The binder covers a mostly helical surface of an aryl carrier domain-containing protein from Mycobacteriales, where exposed nonpolar side chains lie among charged ones and short loops border the helices. The binder is an antibody Fv, with residues numbered sequentially along each chain rather than by an antibody convention.

Target sequence: MTASQPDSLTVERIRADIAAALDCSVGDLTRQVVLLDCGLDSMRLVMLVEDWRAAGFDVDFFRLSELSTLGEWEDELASLQG

Starting Fv: VH: QVQLQQSGPGLVKPSGTLSLTCAVSGAPISSPYLYSWVRQSPGRGLEWIGGILAGGIAFYSPSLKSRVTMSVDQPKNQFSLHLTSVTAADTAVYYCARQGSSSAYWGQGTLVTVSS VL: DIQLTQSPSSLSVSVGDRVTITCRASQAIYKRLAWYQQKPGKAPKLLLYAADKLQSGVPSRFSGSGSGTDFTLTISSLQPEDFATYYCQHVDLVSFFGGGTKVEIK

Predicted structure:
Amino acid sequence: MTASQPDSLTVERIRADIAAALDCSVGDLTRQVVLLDCGLDSMRLVMLVEDWRAAGFDVDFFRLSELSTLGEWEDELASLQG
Amino acid sequence: QVQLQQSGPGLVKPSGTLSLTCAVSGAPISSPYLYSWVRQSPGRGLEWIGGILAGGIAFYSPSLKSRVTMSVDQPKNQFSLHLTSVTAADTAVYYCARQGSSSAYWGQGTLVTVSS
Amino acid sequence: DIQLTQSPSSLSVSVGDRVTITCRASQAIYKRLAWYQQKPGKAPKLLLYAADKLQSGVPSRFSGSGSGTDFTLTISSLQPEDFATYYCQHVDLVSFFGGGTKVEIK
Repeated sequence: MTASQPDSLTVERIRADIAAALDCSVGDLTRQVVLLDCGLDSMRLVMLVEDWRAAGFDVDFFRLSELSTLGEWEDELASLQG
Repeated sequence: QVQLQQSGPGLVKPSGTLSLTCAVSGAPISSPYLYSWVRQSPGRGLEWIGGILAGGIAFYSPSLKSRVTMSVDQPKNQFSLHLTSVTAADTAVYYCARQGSSSAYWGQGTLVTVSS
Repeated sequence: DIQLTQSPSSLSVSVGDRVTITCRASQAIYKRLAWYQQKPGKAPKLLLYAADKLQSGVPSRFSGSGSGTDFTLTISSLQPEDFATYYCQHVDLVSFFGGGTKVEIK
């Protein structure tokens, strides 16, 4: 029996992962933030998708890549858990 | 409005290198799209070869990975395919494509024959 | 590696028939599946994306279903322009096509 594995992508975790990948402050991240303006590029997007998939979340690269704001990402990622 | 125009030689000698270029018009090569190559041998189905992101990160079919490279020329708005050590089995119509989550644009196709 | 198995490999049908084509993935692919139509001498044409979403300009007689490993393309009433070969594609950073289903006039 294992109890320590995280099993959801909370808004808190999403923002922490994005802040780490973009090398920006989590305090600067709100739903209205345009992620390209915070340094998102194709390499960082691939890394985030691969890291979330390795953690068990079946994230779609093309779906995320068409969204621009953090709020849109949070809503899309929430829909995967539902 | 987005159009993909292919160029490159239609005849390649065995053991040579197949090289094709796809010129994109109507939009710049950009995120979020994957710029891909797909081929179709006579009497066979579609085979995905690989794709490249605007930033230069490429992904290749596991069956072709050892022989394929791709590149993007952002100033010319073009992307290219190189397949080395070709044999008759590489004779096919080659297509370039721009793939998004809800869209795909395809080039006109180029028949490449591998023959001496 | 993901393999896609399409069934059947060919169909002999009449105008007006309901056509069903299946695509099975060797592992779960969520809804990362597209359906293409291809006529001889032409590039493939995207019909559906995200397993069940209809591309702009595609007639509503085409529909898709599935999530995970088992996917279906349905043509509710086949029209003369629908005789073609149909392919499923797993759409991801590394991608694969199914073997195709040729839909022919009976």

Every structure and binding effect described here comes from prediction rather than measurement. Each step makes one or more substitutions in the parent sequence, meaning the best design up to that point, and compares the variant with it.

## Step 1: Heavy-chain position 31

Heavy-chain S31->I alters a CDR-H1 serine that has no consistent contact with the target. The mutant should, by prediction, bind far more avidly than the parent sequence. The isoleucine packs against target D41, near target L36 and L45, and its branched hydrocarbon probably covers surface that serine is too small to reach. This variant becomes the parent sequence.

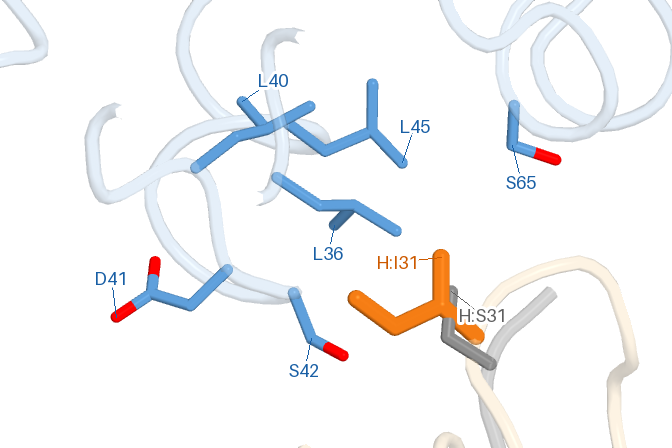
Heavy-chain S31->I beside target L36, D41 and L45, with the old side chain gray, the new one orange and target residues blue. Dashes in these pictures mark polar contacts in a single prediction; the discussion ignores those that don't recur across predictions.

## Step 2: Lysine in CDR-H3

Heavy-chain S101->K replaces a serine that rests on target F62 and hydrogen-bonds to E66. Were the binder to take on this substitution, the expected result would be essentially no change in binding. Lysine forms a salt bridge with target D60 and lies along F62, R63 and E66. These gains may only repay the lost hydrogen bond and the cost of immobilizing a flexible chain. The parent keeps its serine.

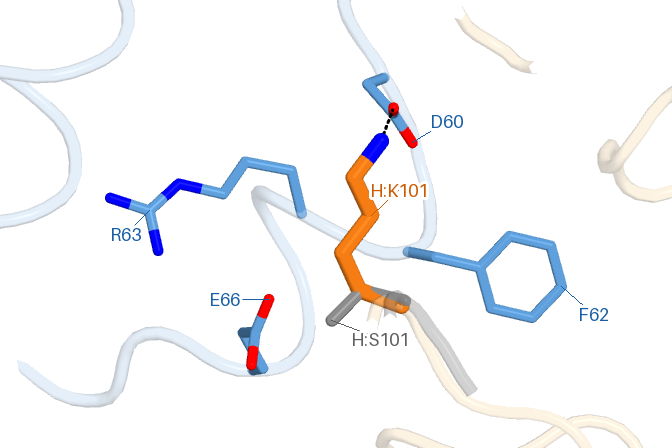
Heavy-chain S101->K with target D60, F62, R63 and E66.

## Step 3: CDR-H2, CDR-L1 and CDR-L3

Heavy-chain A54->G accompanies light-chain R32->Y/L93->V. The backbone of heavy-chain A54 hydrogen-bonds to target S42, and light-chain L93 contacts target V46 and F61. Light-chain R32 forms a salt bridge with target D58, touches D60 and sits near the like-charged R53.

This combination greatly weakens predicted affinity and is dropped. No reliable complex emerges, so new contacts cannot be read. Losing the positive charge and shortening the leucine are both plausible causes.

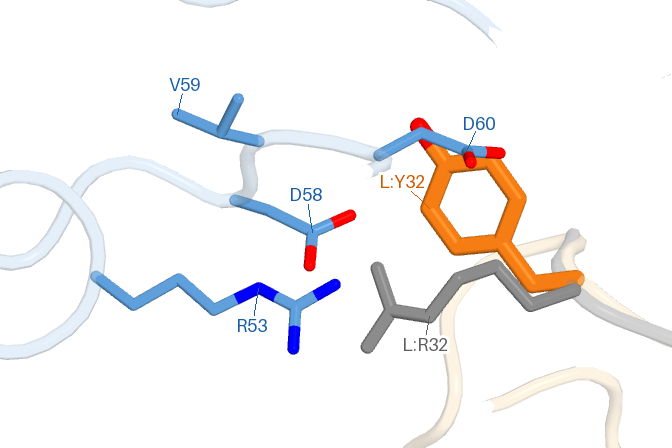
Light-chain R32->Y, overlaid on the parent's pose, with target R53, D58 and D60.

## Step 4: The acid in CDR-L3

Light-chain D92->E lengthens the side chain that forms a salt bridge with target R53. Carrying it, the binder is predicted to be weaker than the parent sequence. The bridge survives, and the heavy-chain G55 backbone even gains a hydrogen bond to target S42, so the contacts do not explain the decline. Aspartate, which stays, may hold the same charge in place with less flexibility.

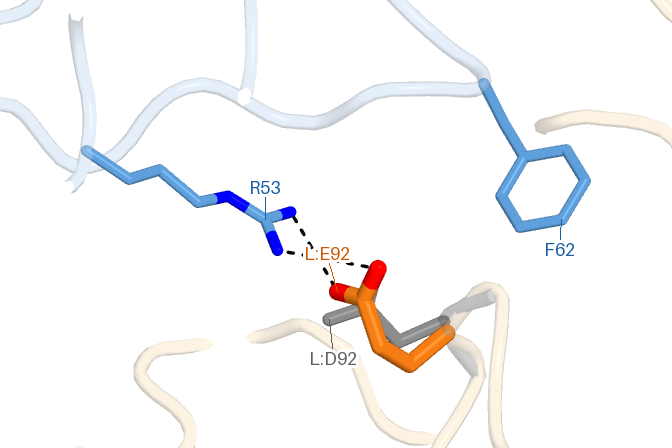
Light-chain D92->E with target R53 and F62.

## Step 5: Exchanging leucines and aromatics

Heavy-chain F59->L joins light-chain Y30->F/L93->F. The original residues contact target V46, D58, and the V46 and F61 pair, respectively. The variant's computed affinity comes out far behind the parent's.

Light-chain F30 still meets target D58, and light-chain F93 extends its contacts to target V49 and E50, but heavy-chain L59 loses its hold. Contacts also vanish from heavy-chain I31 to target D41, heavy-chain Q99 to target F62, and light-chain R32 to target D60. The altered bulk may shift the whole Fv, and none of these substitutions is kept.

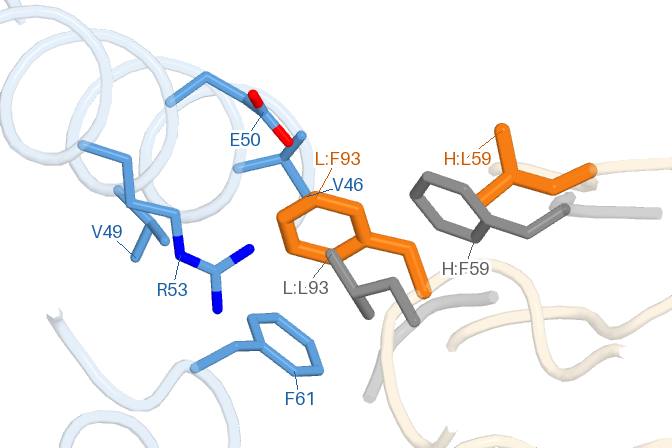
Light-chain L93->F and heavy-chain F59->L with target V46, V49, E50 and F61.

## Step 6: CDR-H2, CDR-H3 and CDR-L1

Heavy-chain L53->V/G100->H/S101->L is combined with light-chain R32->I. In the heavy chain, L53 contacts target S42 and F61, G100 grazes target F62, and S101 touches F62 and bonds to target E66. Light-chain R32 pairs with target D58.

As a variant of the parent sequence, this is predicted to be a far weaker binder, and it is set aside. Its placement on the target is uncertain. Removing two polar partners of target acids may contribute, as may crowding near F62.

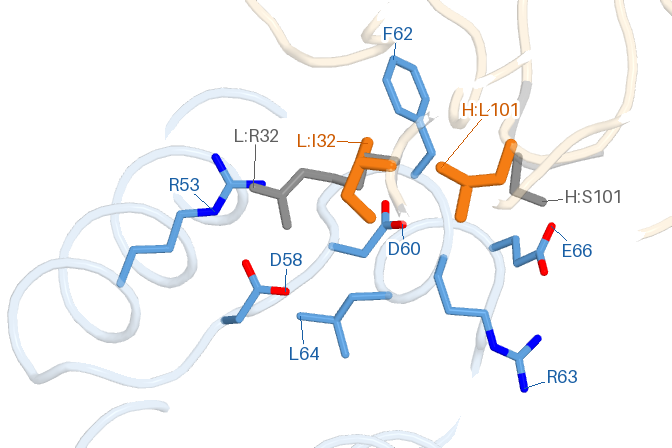
Light-chain R32->I and heavy-chain S101->L, overlaid on the parent's pose, with target D58, D60, F62 and E66.

## Step 7: Two substitutions per chain

Heavy-chain I31->N/L53->T comes with light-chain Y30->I/D92->Q. Heavy-chain I31 touches target D41, and L53 touches target S42 and F61. Light-chain Y30 rests on target D58, while D92 pairs with target R53.

The mutant is expected to bind much less avidly than the parent sequence, which stands. Again no dependable pose is found. Two nonpolar contacts turn polar and a salt bridge loses its acid, but their separate costs are unknown.

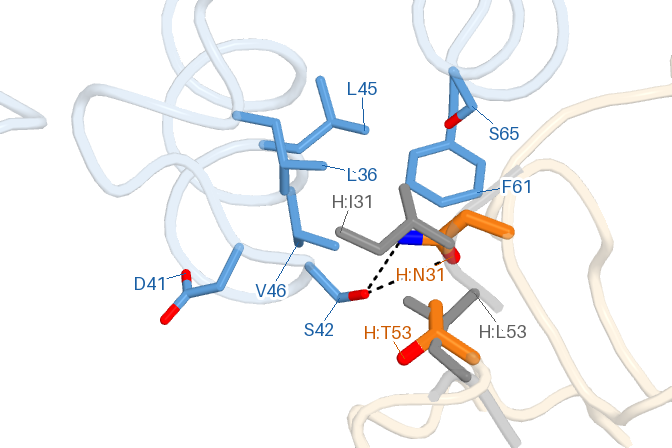
Heavy-chain I31->N/L53->T with target D41, S42, L45 and F61.

## Step 8: Arginine in CDR-H1

Heavy-chain I31->R places a positive charge where isoleucine touches target D41. Were the binder to adopt it, the predicted result would be a loss of binding. Arginine makes no salt bridge with that acid. Instead it contacts target L36 and hydrogen-bonds to the backbone of target S65, while heavy-chain L53 loses contact with target S42. The site appears to suit a compact nonpolar group better than a long charged one, and isoleucine remains.

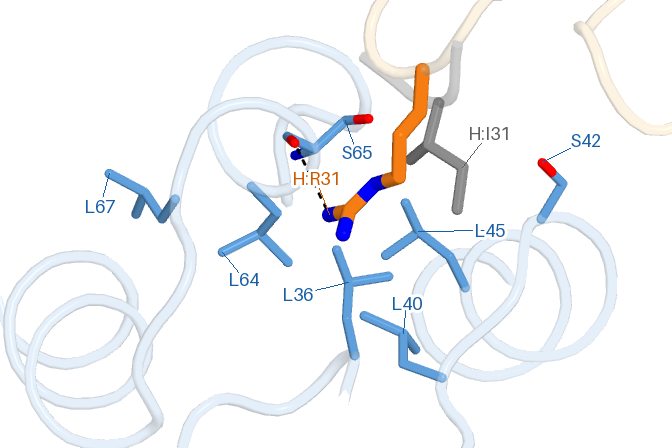
Heavy-chain I31->R with target L36, S42, L45 and S65.

## Step 9: Tryptophan in CDR-L1

Light-chain R32->W changes only the arginine that bridges to target D58, touches D60 and approaches R53. The substitution sharply weakens modelled affinity, leaves no trustworthy pose and is discarded. Together with steps 3 and 6, this suggests that a positive charge between the two target acids outweighs any repulsion from R53, although tryptophan's bulk may add to the penalty.

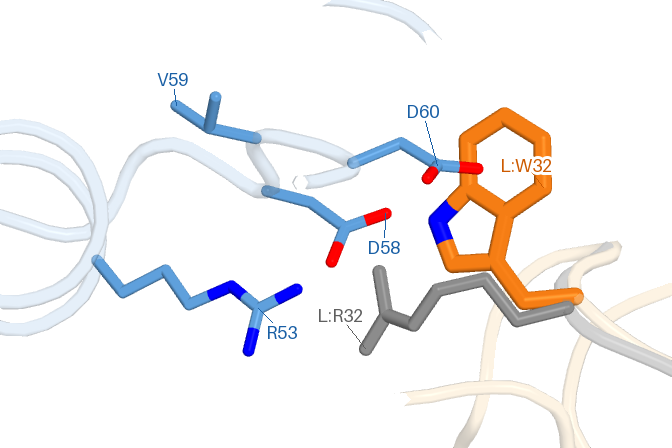
Light-chain R32->W, overlaid on the parent's pose, with target R53, D58 and D60.

## Step 10: CDR-H1, CDR-H3 and CDR-L1

Heavy-chain P32->Q/Q99->I and light-chain Y30->N replace residues that lie against target E66, F62 and D58, respectively. Carrying all three, the binder is predicted to be stronger than the parent sequence, and it becomes the new parent.

Heavy-chain Q32 packs against target S65 and makes a backbone hydrogen bond to it, whereas heavy-chain I99 only brushes target F62. Light-chain N30 hydrogen-bonds to target D58. Heavy-chain I31 now reaches target L36 and L45, and the heavy-chain G55 backbone bonds to target S42. Removing proline may let CDR-H1 settle closer, but no single substitution can be credited.

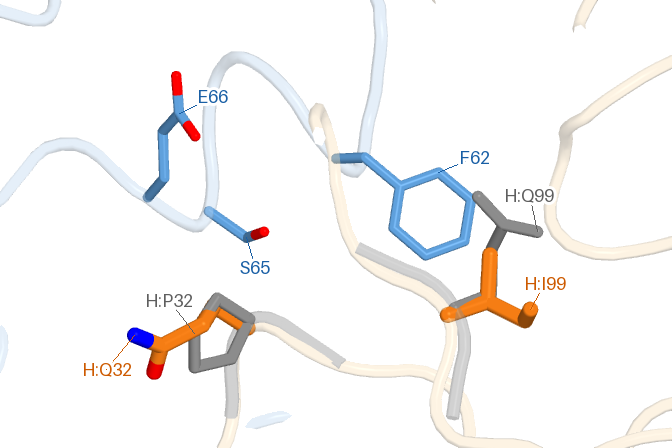
Heavy-chain P32->Q/Q99->I with target F62, S65 and E66.

## Step 11: An isomer in CDR-H2

Heavy-chain I57->L moves the branch point of a side chain that contacts target S42 and M43. The variant's predicted affinity comes out about even with the parent's. Leucine meets target V46 instead, as does light-chain L93, while heavy-chain I31 loses target L45. One nonpolar contact seems to be traded for another, and the parent is unchanged.

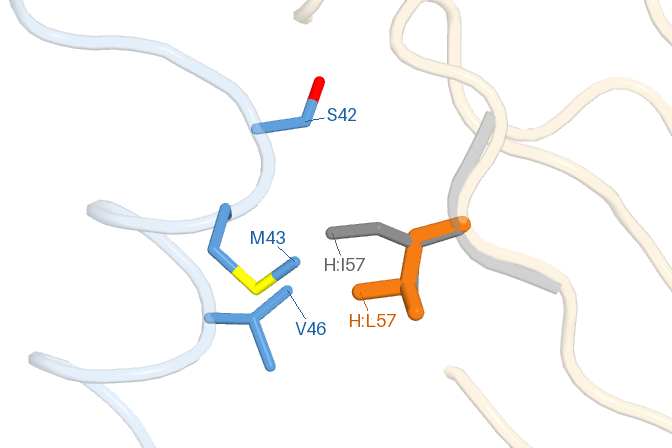
Heavy-chain I57->L with target S42, M43 and V46.

## Step 12: Histidines in CDR-L1

Heavy-chain A54->S/I99->F accompanies light-chain N30->H/R32->H. The heavy-chain residues only graze target S42 and F62, respectively, while both light-chain residues engage target D58. This variant is a weaker binder in the prediction and is not retained.

Heavy-chain S54 gains a hydrogen bond to target S42, F99 remains peripheral, and Q32 exchanges its backbone bond to target S65 for contact with E66. Light-chain H30 bonds to target D58, but H32 merely touches target D60. The missing salt bridge is a likely cause, since histidine is shorter than arginine and mostly uncharged.

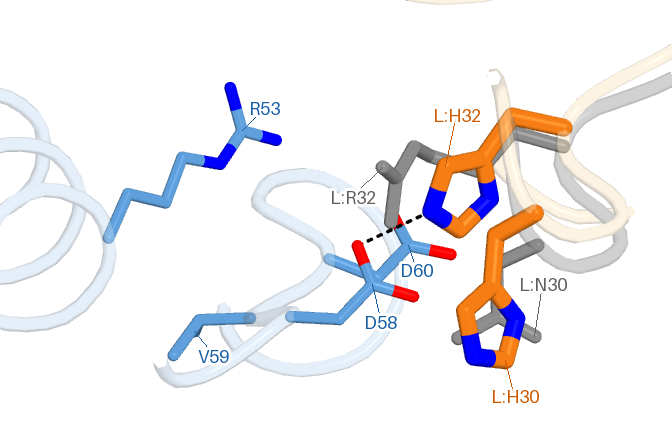
Light-chain N30->H/R32->H with target R53, D58 and D60.

## Step 13: Two tyrosines and an isoleucine

Heavy-chain Q32->Y/L53->I joins light-chain L93->Y. Heavy-chain Q32 bonds through its backbone to target S65, heavy-chain L53 contacts target S42 and F61, and light-chain L93 also meets F61. The mutant should bind far less avidly than the parent sequence, according to the model, and is dropped.

Heavy-chain Y32 touches target S65 without the bond, I53 keeps the leucine's partners, and light-chain Y93 adds a hydrogen bond to target E50. However, heavy-chain I31, G55 and F59 lose target L45, S42 and V46, respectively. As in step 5, a ring at light-chain 93 may displace the heavy chain, though neither step isolates it.

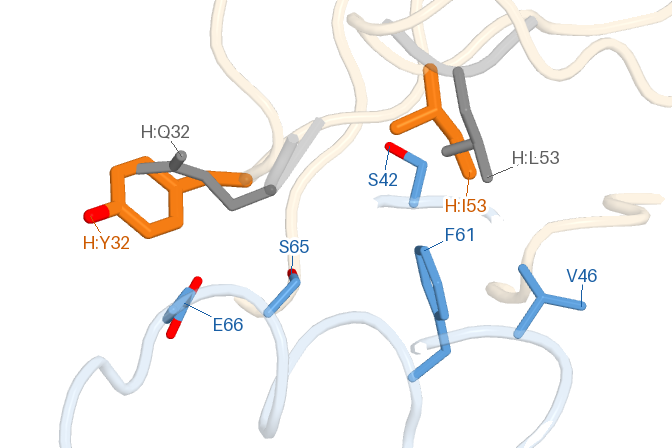
Heavy-chain Q32->Y/L53->I with target S42, F61, S65 and E66.

## Step 14: CDR-H2 and CDR-H3

Heavy-chain A54->F/G55->D/I57->L/S101->K alters three residues around target S42: A54 grazes it, G55 bonds to it through the backbone, and I57 contacts it along with M43. The fourth, S101, touches target F62 and bonds to E66. Were the binder to take on all four, the expected result would be improved binding, so this becomes the parent sequence.

Heavy-chain D55 hydrogen-bonds to both the side chain and backbone of target S42, despite the nearby negative charge of target D41. Heavy-chain L57 spans target S42, M43 and V46, K101 bridges to target D60, and F54 makes little contact. Light-chain R32 and V91 ease away from target D60 and F62. Because the leucine and lysine were each neutral alone, the aspartate is an attractive explanation, but the substitutions may act together.

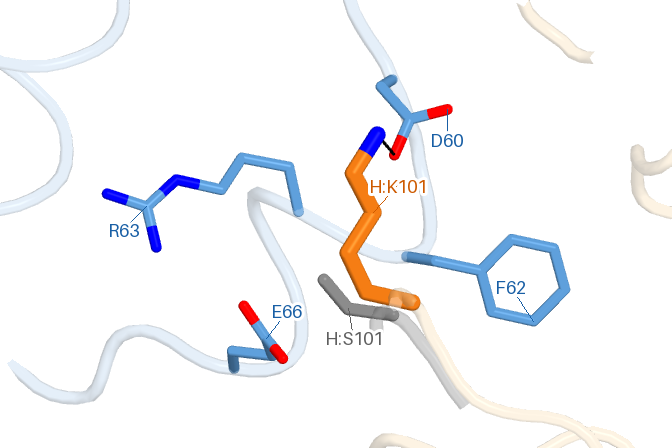
Heavy-chain S101->K with target D60, F62, R63 and E66.

## Step 15: CDR-H2 and CDR-L3

Heavy-chain F54->Y/D55->G/L57->F comes with light-chain V91->I. Heavy-chain F54 skims target S42, D55 bonds to it, and L57 covers target S42, M43 and V46. Light-chain V91 only just reaches target F62. The set weakens predicted affinity and is not kept.

Heavy-chain Y54 and G55 scarcely meet target S42, and F57 retains only target V46. New packing of light-chain I91 on target F62 and heavy-chain I31 on target S42 apparently cannot compensate. The result is consistent with a useful role for the aspartate's hydrogen bonds.

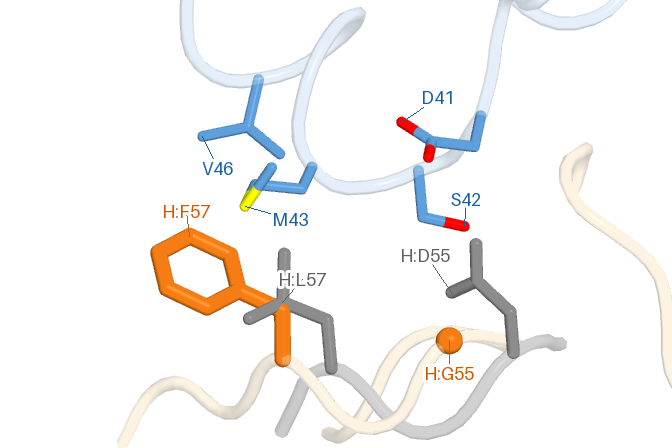
Heavy-chain D55->G/L57->F with target D41, S42, M43 and V46.

## Step 16: Two bases and two aliphatic residues

Heavy-chain I31->G/L53->I/K101->S is combined with light-chain R32->N. Heavy-chain I31 contacts target L36 and L45, and L53 contacts target S42 and F61. Heavy-chain K101 and light-chain R32 bridge to target D60 and D58, respectively. Carrying these substitutions, the binder is predicted to be far weaker than the parent sequence, which stands.

Heavy-chain G31 only grazes target S65, I53 preserves its contacts, S101 regains the bond to target E66, and D55 no longer packs on target S42. Light-chain N32 hardly reaches target D60. Steps 1 and 9 point to the lost isoleucine and arginine as the probable main costs.

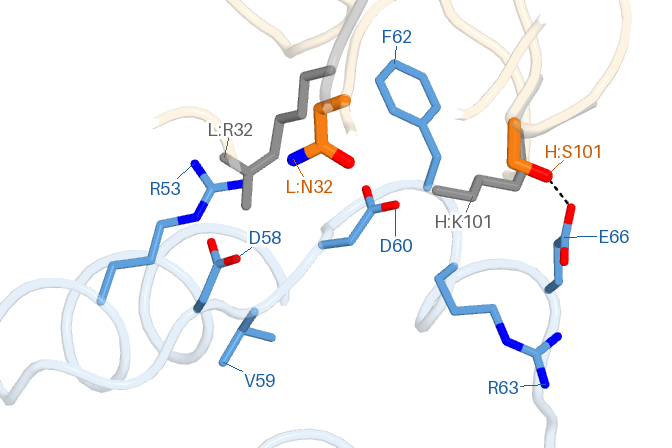
Heavy-chain K101->S and light-chain R32->N with target D58, D60, F62 and E66.

## Step 17: Phenylalanine in CDR-H1

Heavy-chain L34->F enlarges a side chain that rests on target F62. The variant's modelled affinity comes out roughly level with the parent's. The new ring contacts F62 too, while heavy-chain I31 gains target L40 and light-chain V91 gains target F62. Leucine apparently covers this spot well enough, and it stays.

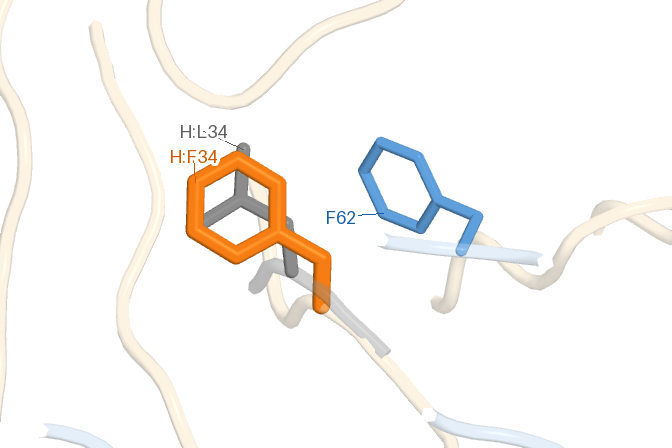
Heavy-chain L34->F with target F62.

## The resulting design

The best design overall is that of step 14, which carries heavy-chain S31->I/P32->Q/A54->F/G55->D/I57->L/Q99->I/S101->K and light-chain Y30->N. It has a confidently modelled interface and is predicted to bind far better than the starting Fv.

Final Fv: VH: QVQLQQSGPGLVKPSGTLSLTCAVSGAPISIQYLYSWVRQSPGRGLEWIGGILFDGLAFYSPSLKSRVTMSVDQPKNQFSLHLTSVTAADTAVYYCARIGKSSAYWGQGTLVTVSS VL: DIQLTQSPSSLSVSVGDRVTITCRASQAINKRLAWYQQKPGKAPKLLLYAADKLQSGVPSRFSGSGSGTDFTLTISSLQPEDFATYYCQHVDLVSFFGGGTKVEIK

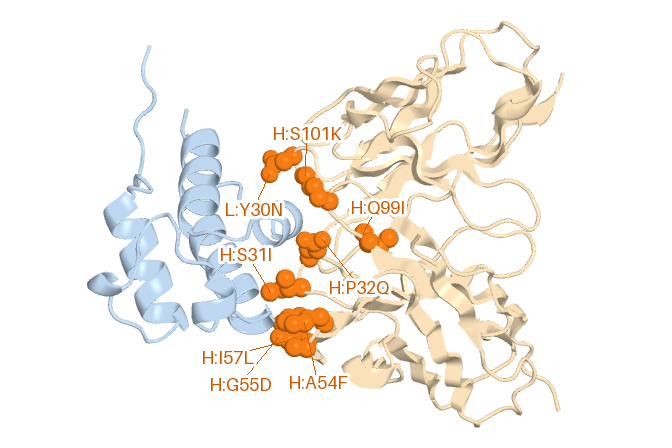
The final complex, with the target pale blue, the binder pale orange and side chains that differ from the start shown as orange spheres.

The predictions favor moderately sized nonpolar side chains over the target's hydrophobic patches. The clearest case is isoleucine at heavy-chain 31, against target L36 and L45. Leucines at heavy-chain 53 and light-chain 93 cover target F61, the latter also reaching V46. Heavy-chain 57 accepts leucine or isoleucine near target M43, and heavy-chain 34 accepts leucine or phenylalanine against target F62.

Among polar contacts, the predictions favor arginine at light-chain 32 for target D58 and aspartate at light-chain 92 for target R53. Heavy-chain D55 at target S42, heavy-chain Q32 near target S65 and E66, and light-chain N30 at target D58 belong to improved combinations, though none is tested alone. Heavy-chain 101 can hold either serine for target E66 or lysine for target D60.

The predictions argue against replacing light-chain R32, lengthening light-chain D92, or putting a very small or charged residue at heavy-chain 31. Less directly, they discourage aromatic rings at light-chain 93. On this surface, an added contact often brings no predicted gain when it comes at the expense of an existing one.